# Nanobody design against a DUF6440 domain-containing protein from Bacillota

Target sequence: MFNSNEDKRFKVIYKQGFAPSCKIIVDTETGVNYLFTADGYAGGLTVLLDSEGKPVISSVIPKAKDN

Starting nanobody, numbered sequentially along the chain: QVQLVESGGGLVQAGDSLRLSCAASGRTDSNYAMGWFRQALGKEREFVAVIYVLFGDTYYTDSVKGRFTISRDNAKNTVYLQMNSLKPEDTAVYYCARAVLFDYDEPYKESEYDYWGQGTQVTVSS

Predicted structure:
């Protein structure tokens, strides 16, 4: 019982499809978004880019500091 | 900082329609979730609907499917809940909520939402 939903560092913030599938995964510490795709035995992961070729960054909400 | 203000609540009769608005101010991400929750008197707050704004996906709790529609207006930074065919059991305070670092599979969990409005009362009389 040491893991909670609130402590997940990587979260799926978008899903599409079911073979093939696409997911957007956010690193909650940096805000960086990744695109993961899969179809059967094939899969790939890349940094998600916007239409100008820049990485998509989610805002990271500050928390009280942990010591 | 994000502030959310709901409007559009009121007293209506069963079968009527009502549209709720949730105006957001402050910083805007390109991808976030906006949800509607409701709390009837004496009950726990429950999930109603969510829109994931990047691609426009929507999900609804079963009791409102086909009657409620969540939508978004990017130009006004506003999310709407169109409520048709209202029933007395829809009576509740309706809250909008926003999440940036959310879990796509768990839109019903209140802990996934970082910002909440004050709520607007919807009362449906028979």

All structures and binding outcomes here are computer predictions, with nothing measured in the lab.

## Variant 1

Q: In the binder's CDR3, L101 rests against target V26 and T28 and makes a backbone hydrogen bond to K11, while K109 has no lasting contact. What does L101→I/K109→R do?

A: The pair is predicted to be neutral, so the starting design remains the current lead. I101 loses the hydrogen bond but adds target S58 and V60 to its packing, possibly an even trade. R109 only grazes target N5.

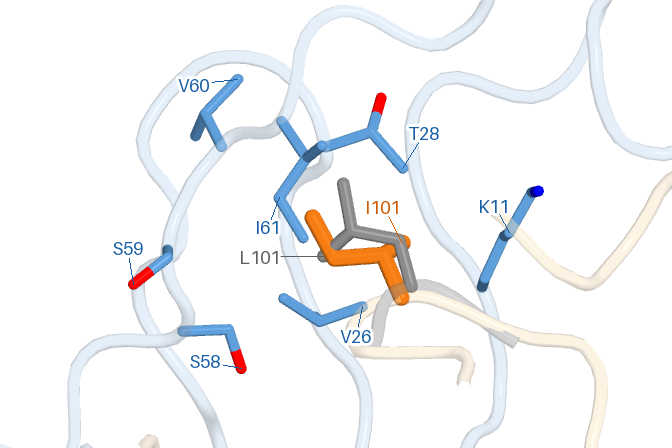
Binder L101→I beside target K11, V26, T28, S58 and V60, with the old side chain in gray, the new one in orange and target residues in blue. Dashes in these pictures mark polar contacts in a single prediction; the text follows the consensus of the predictions, so the two can differ.

## Variant 2

Q: Binder D57 in CDR2 brushes target Y14 and K15, and D105 in CDR3 packs against K15 and forms a salt bridge with it. How does D57→P/D105→N fare?

A: It underperforms in silico and is dropped. No reliable binding arrangement emerges. Asparagine lacks the charge that pairs with K15, and proline restricts the backbone, so either mutation could be responsible.

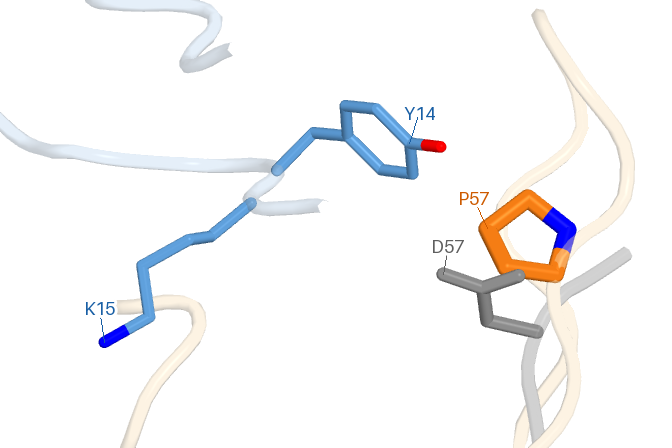
Binder D57→P near target Y14 and K15.

## Variant 3

Q: In CDR3, binder D103 forms a salt bridge with target K8. Y104 lies along target I13, Y14 and K15, its backbone hydrogen-bonded to that of V12. What follows from D103→F/Y104→I?

A: The change is computed to be unfavorable and is not kept. The binder's placement becomes uncertain. Removing both a charge pair and a broad ring from the target's strand edge may explain this, though the effects cannot be separated.

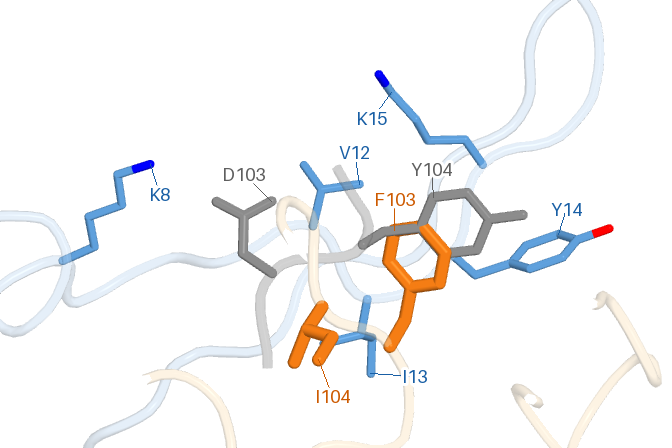
Binder D103→F/Y104→I, laid onto the earlier design's pose, with target K8 and V12 through K15.

## Variant 4

Q: Binder D29 in CDR1 sits against target S59 and hydrogen-bonds to it, including to its backbone. Y104 covers target I13 through K15 and pairs with the V12 backbone. What about D29→A/Y104→L?

A: This variant is predicted to be deleterious and is set aside, with no dependable pose. Alanine cannot make aspartate's side-chain hydrogen bonds. Both aliphatic replacements for Y104 suggest that its ring matters, but each comes with a second mutation.

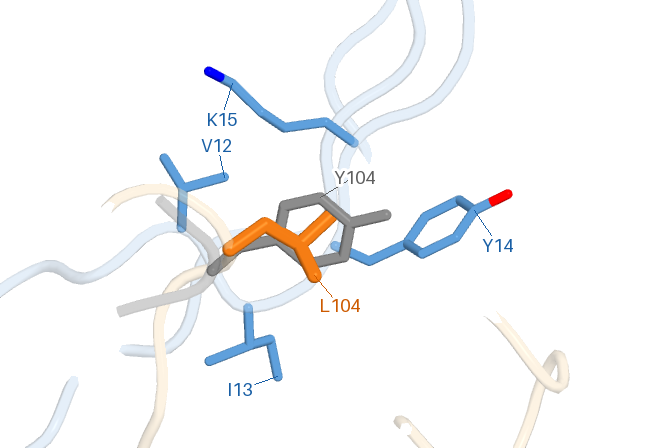
Binder Y104→L, laid onto the earlier design's pose, beside target V12 through K15.

## Variant 5

Q: Binder V100 in CDR3 nestles against target S58. What happens with V100→I, which adds one carbon?

A: Predicted binding is essentially unchanged, and the current lead stays. I100 makes only light contact with target I13, S58, S59 and I61. The site seems to accept a slightly larger branched hydrophobe without rewarding it.

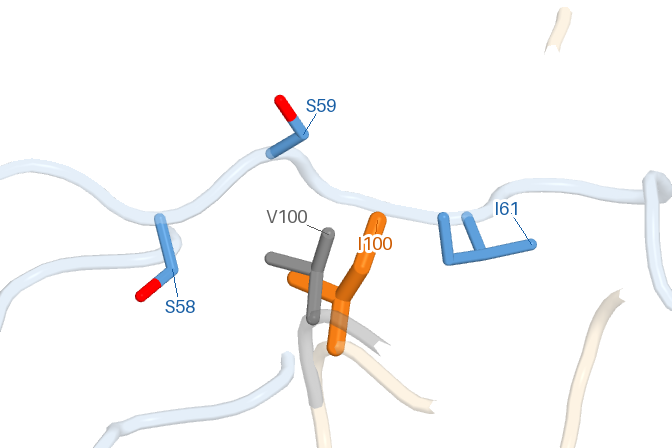
Binder V100→I near target S58, S59 and I61.

## Variant 6

Q: Binder L101 contacts target V26, T28 and, through its backbone, K11. Its CDR3 neighbor F102 leans on target I13. What comes of swapping them, as L101→F/F102→L?

A: The swap is computed to be neutral and is not adopted. The binder shifts on the target. F101 retains leucine's contacts and extends to S58, S59 and V60, while L102 just skims V12 and I13. Wider packing at one position may offset thinner packing at the other.

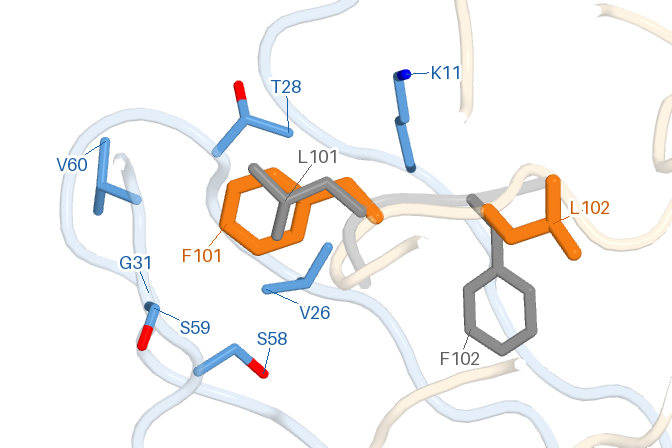
Binder L101→F/F102→L with target K11, V26, T28 and S58 through V60.

## Variant 7

Q: Binder L101 packs against target V26 and T28 and hydrogen-bonds to K11 through its backbone. How does L101→I behave alone?

A: It performs on a par with the current lead in silico, and leucine stays. I101 again gives up the hydrogen bond and touches target V26, T28, S58 and V60, while binder V100 gains contact with S59. This patch appears to accommodate hydrophobic side chains of several shapes.

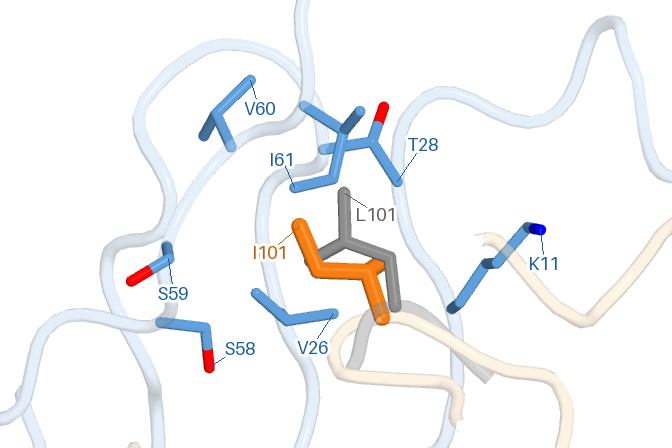
Binder L101→I among target K11, V26, T28, S58 and V60.

## Variant 8

Q: Binder R27 in CDR1 makes glancing contact with target S59. What is the effect of R27→P?

A: The mutation is predicted to be neutral and is not carried forward. P27 has no persistent contact with the target. Arginine probably contributes little here, and the loop seems to tolerate proline.

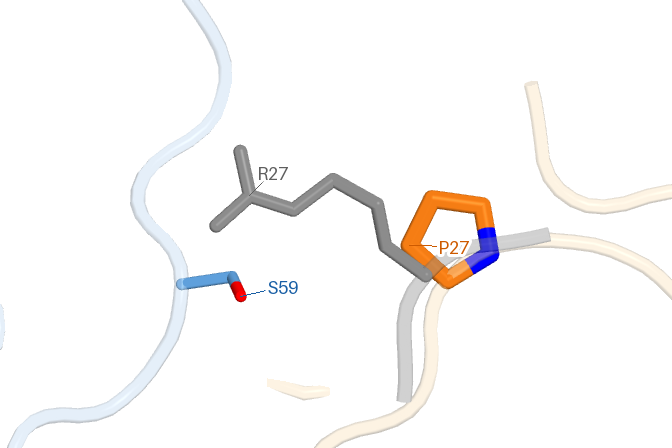
Binder R27→P near target S59.

## Variant 9

Q: Binder A33 in CDR1 makes no regular target contact, and Y115 in CDR3 rests on target I61. What does A33→V/Y115→F do?

A: It outperforms the current lead in silico and takes its place. F115 still rests on I61, V33 stays off the target, and binder N31 gains a hydrogen bond to the target's I13 backbone. Phenylalanine may suit the nonpolar I61, or valine may reposition CDR1; neither mutation is tested alone.

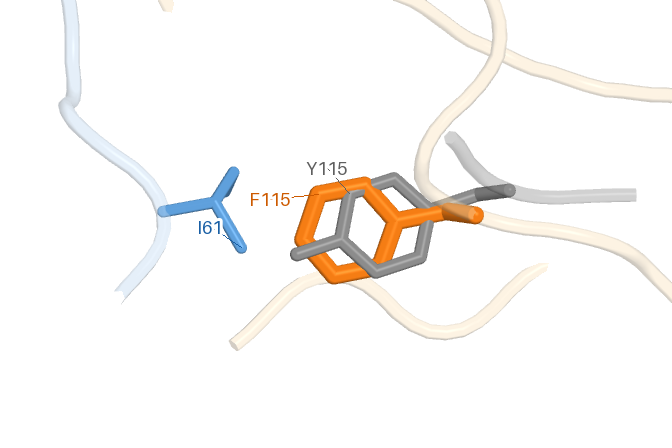
Binder Y115→F beside target I61.

## Variant 10

Q: Binder V100 packs against target S58 from CDR3. How does V100→T, similar in shape but polar, compare?

A: Threonine is computed to be unfavorable, so valine stays. The complex no longer has a well-defined arrangement. Since isoleucine is tolerated, the likely problem is the hydroxyl, which is costly to bury without a hydrogen-bond partner.

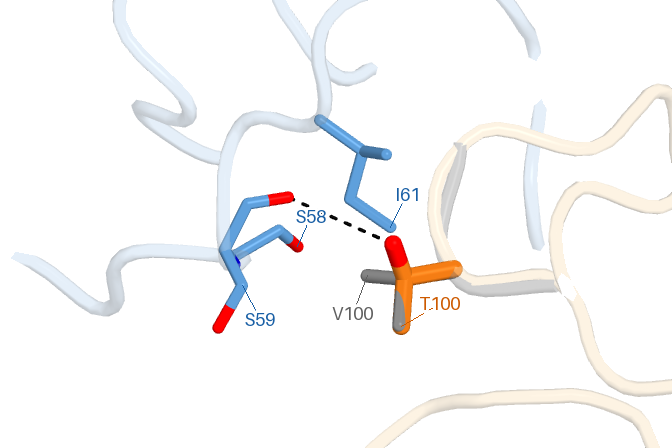
Binder V100→T near target S58, S59 and I61.

## Variant 11

Q: Binder F55 in CDR2 lies against target Y14. What results from F55→S?

A: The mutation is predicted to be beneficial and joins the current lead. S55 still touches Y14, so the contacts do not explain the gain. A smaller, polar side chain may simply be easier to fit beside the tyrosine.

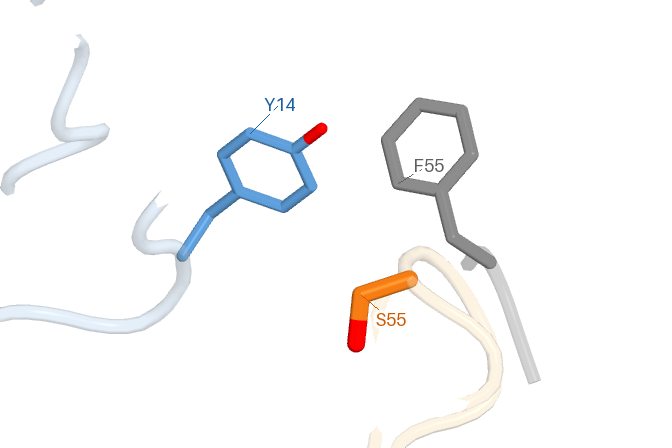
Binder F55→S beside target Y14.

## Variant 12

Q: Binder E112 in CDR3 forms a salt bridge with target K11. What happens with E112→S?

A: The computed effect is neutral, and the current lead keeps glutamate. S112 makes only faint contact with K11. This salt bridge seems dispensable, perhaps because water competes for both charges.

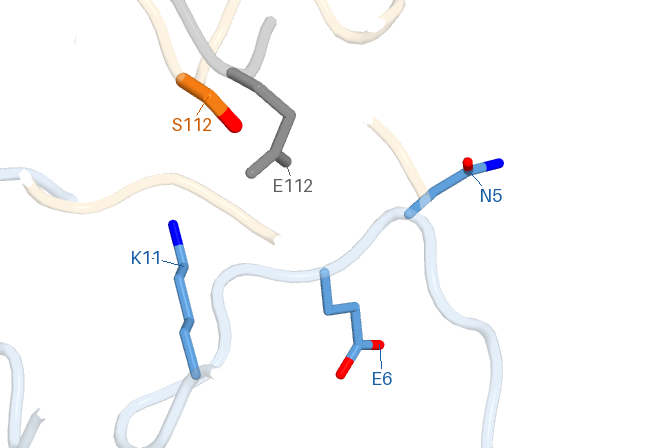
Binder E112→S with target N5, E6 and K11.

## Variant 13

Q: In CDR3, binder V100 touches target S58 and D114 touches target I61. How does V100→G/D114→R fare?

A: It underperforms badly in silico and is discarded. The prediction cannot settle on a placement. Glycine removes the nonpolar side chain that position 100 seems to need, while arginine adds bulk and reverses a charge near I61. Either or both could matter.

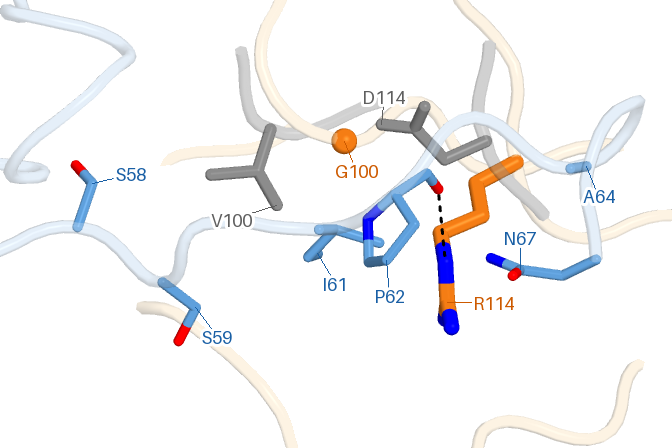
Binder V100→G/D114→R with target S58, S59, I61 and P62.

## Variant 14

Q: Binder F102 packs against target I13, and E106, also in CDR3, only brushes target N5 in the current lead. What follows from F102→M/E106→R?

A: The pair is predicted to be strongly deleterious and is not kept. M102 merely skims target K11, V12 and I13, and R106 lies close to the positively charged K8. Binder N31 loses its bond to I13, and V100 its contact with S58. Charge repulsion and looser packing probably combine.

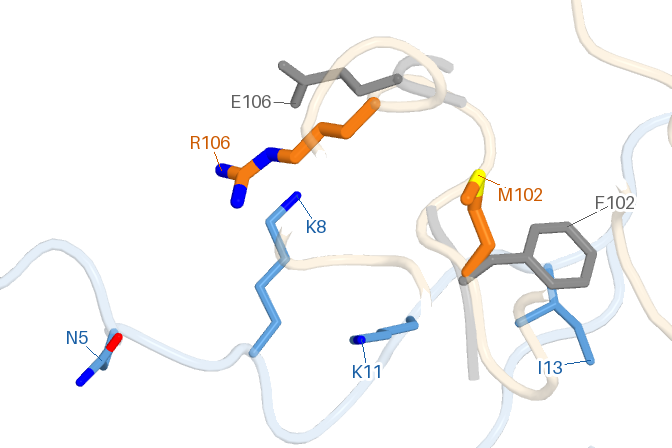
Binder F102→M/E106→R with target N5, K8, K11 and I13.

## Variant 15

Q: Binder R27 in CDR1 grazes target S59, and V53 in CDR2 has no lasting target contact. What does R27→F/V53→S do?

A: This variant is computed to be favorable and becomes the current lead. Neither F27 nor S53 touches the target consistently, so direct contacts offer no explanation. An indirect effect on loop shape is possible, from either mutation.

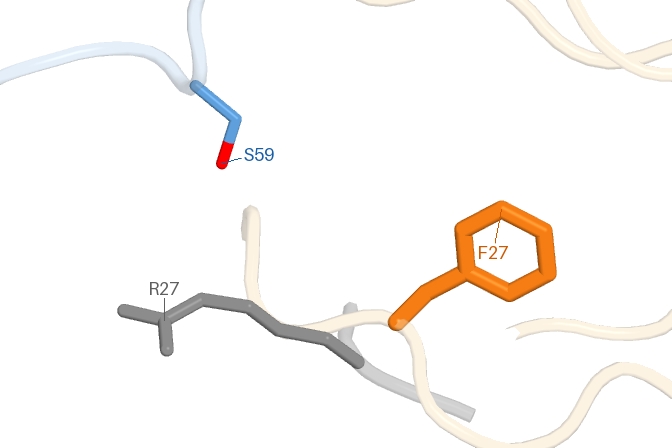
Binder R27→F near target S59.

## Variant 16

Q: Binder F102 in CDR3 sets its ring against target I13. What is the effect of F102→V alone?

A: Valine underperforms by a wide margin in silico, and phenylalanine stays. V102 hardly reaches target V12 and I13, and binder N31 loses its hydrogen bond to the I13 backbone. Valine is probably too short to fill this space. The earlier tolerance of leucine may reflect its greater reach or the accompanying F101.

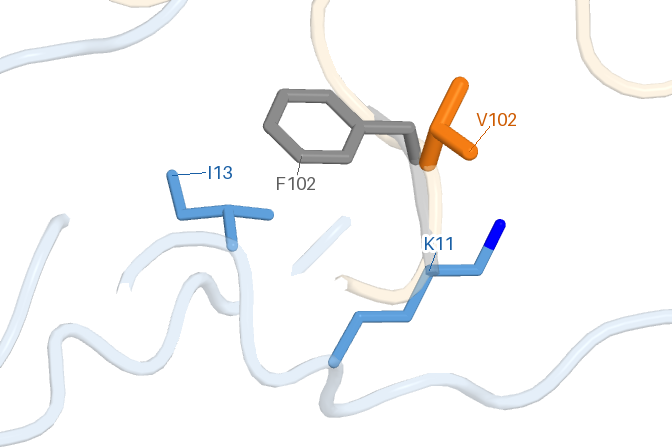
Binder F102→V with target K11 and I13.

## Variant 17

Q: In CDR3, binder E112 pairs with target K11, and D114 sits against target I61. What about E112→Y/D114→F?

A: The result is computed to be highly unfavorable, with no trustworthy pose, and the current lead stands. Serine is tolerated at 112, so losing that salt bridge is unlikely to be the whole cause. The rings may crowd the interface, or D114 may help shape the loop.

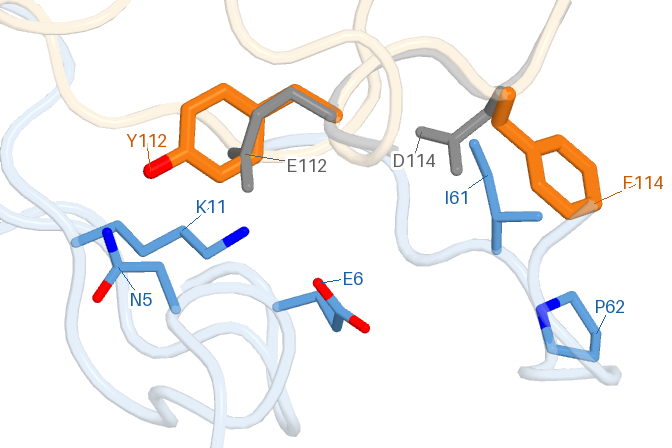
Binder E112→Y/D114→F, laid onto the earlier design's pose, with target N5, E6, K11, I61 and P62.

## Variant 18

Q: Binder N31 in CDR1 hydrogen-bonds to the target's I13 backbone. L101 in CDR3 contacts target V26 and T28, with a backbone bond to K11. How does N31→K/L101→N compare?

A: It is predicted to be severely deleterious and is dropped. K31 touches I13 without the hydrogen bond. N101 keeps leucine's contacts and adds a bond to the S59 backbone, but binder S55 and V100 lose contact with target Y14 and S58. The lost N31 bond, or a polar amide where hydrophobes are tolerated, may unsettle the fit.

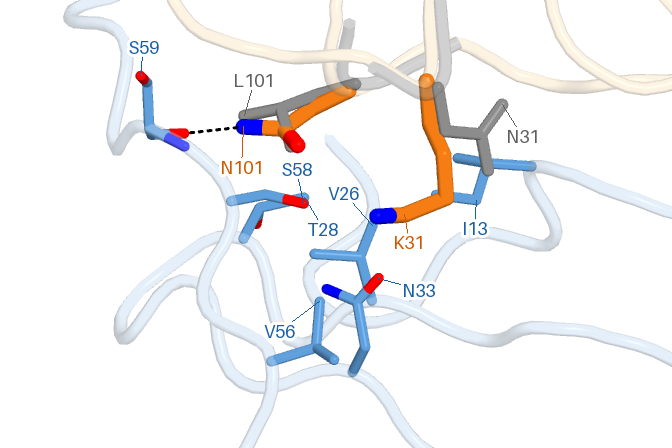
Binder N31→K/L101→N with target I13, V26, T28, S58 and S59.

## Variant 19

Q: In CDR3, binder D103 and E112 form salt bridges with target K8 and K11, respectively. What results from D103→E/E112→A?

A: The variant underperforms sharply in silico and is not adopted. E103 keeps the K8 bridge and also packs against K11, while A112 loses touch with the target. The neutral E112→S result casts some suspicion on the longer side chain at 103, but neither mutation is isolated and the contacts do not explain so large a drop.

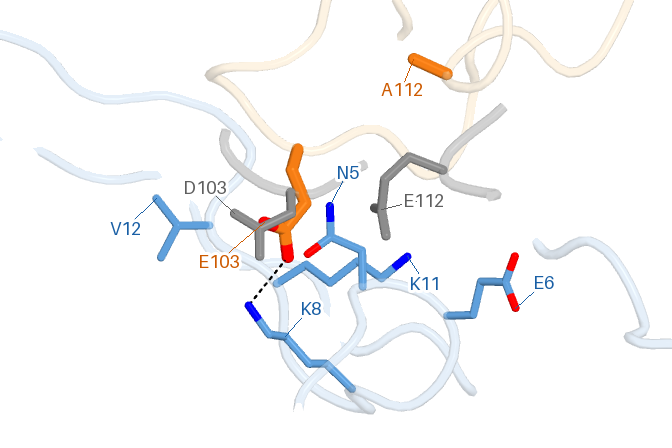
Binder D103→E/E112→A with target K8, K11 and V12.

## The final design

The best design is variant 15, which carries R27→F/A33→V/V53→S/F55→S/Y115→F. It far outperforms the starting nanobody in silico, and its interface is predicted with confidence.

Final sequence: QVQLVESGGGLVQAGDSLRLSCAASGFTDSNYVMGWFRQALGKEREFVAVIYSLSGDTYYTDSVKGRFTISRDNAKNTVYLQMNSLKPEDTAVYYCARAVLFDYDEPYKESEYDFWGQGTQVTVSS

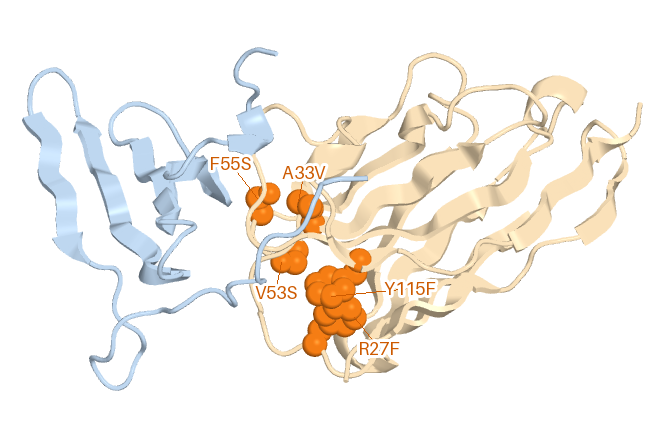
The whole final complex, with the target in pale blue, the binder in pale orange and side chains that differ from the start as orange spheres.

## What this target wants from a binder

The predictions favor a CDR3 that runs along the target's K11 to K15 strand with nonpolar side chains at its center. Binder position 100 suits valine or isoleucine near target S58, and 101 suits leucine, isoleucine or phenylalanine against V26 and T28. Phenylalanine is preferred at 102, on I13. Y104 covers the strand and pairs with the V12 backbone, though the evidence for keeping it comes from double mutations.

Around this core, the favored design places acidic residues opposite the target's lysines: D103 with K8, D105 with K15 and, less critically, E112 with K11. Binder D29 and N31 hydrogen-bond to target S59 and I13, while D114 and F115 rest on I61. Beside target Y14, which binder L54 also touches, serine is favored over phenylalanine at 55. F27, V33 and S53 arrive in favorable pairs but make no steady contact.

The clearest things to avoid, by these predictions, are threonine at 100 and valine at 102. Paired mutations also argue, less directly, against positive charge near target K8, polar residues at 101, bulky residues at 112 or 114, and replacing D29, N31, D103 or D105.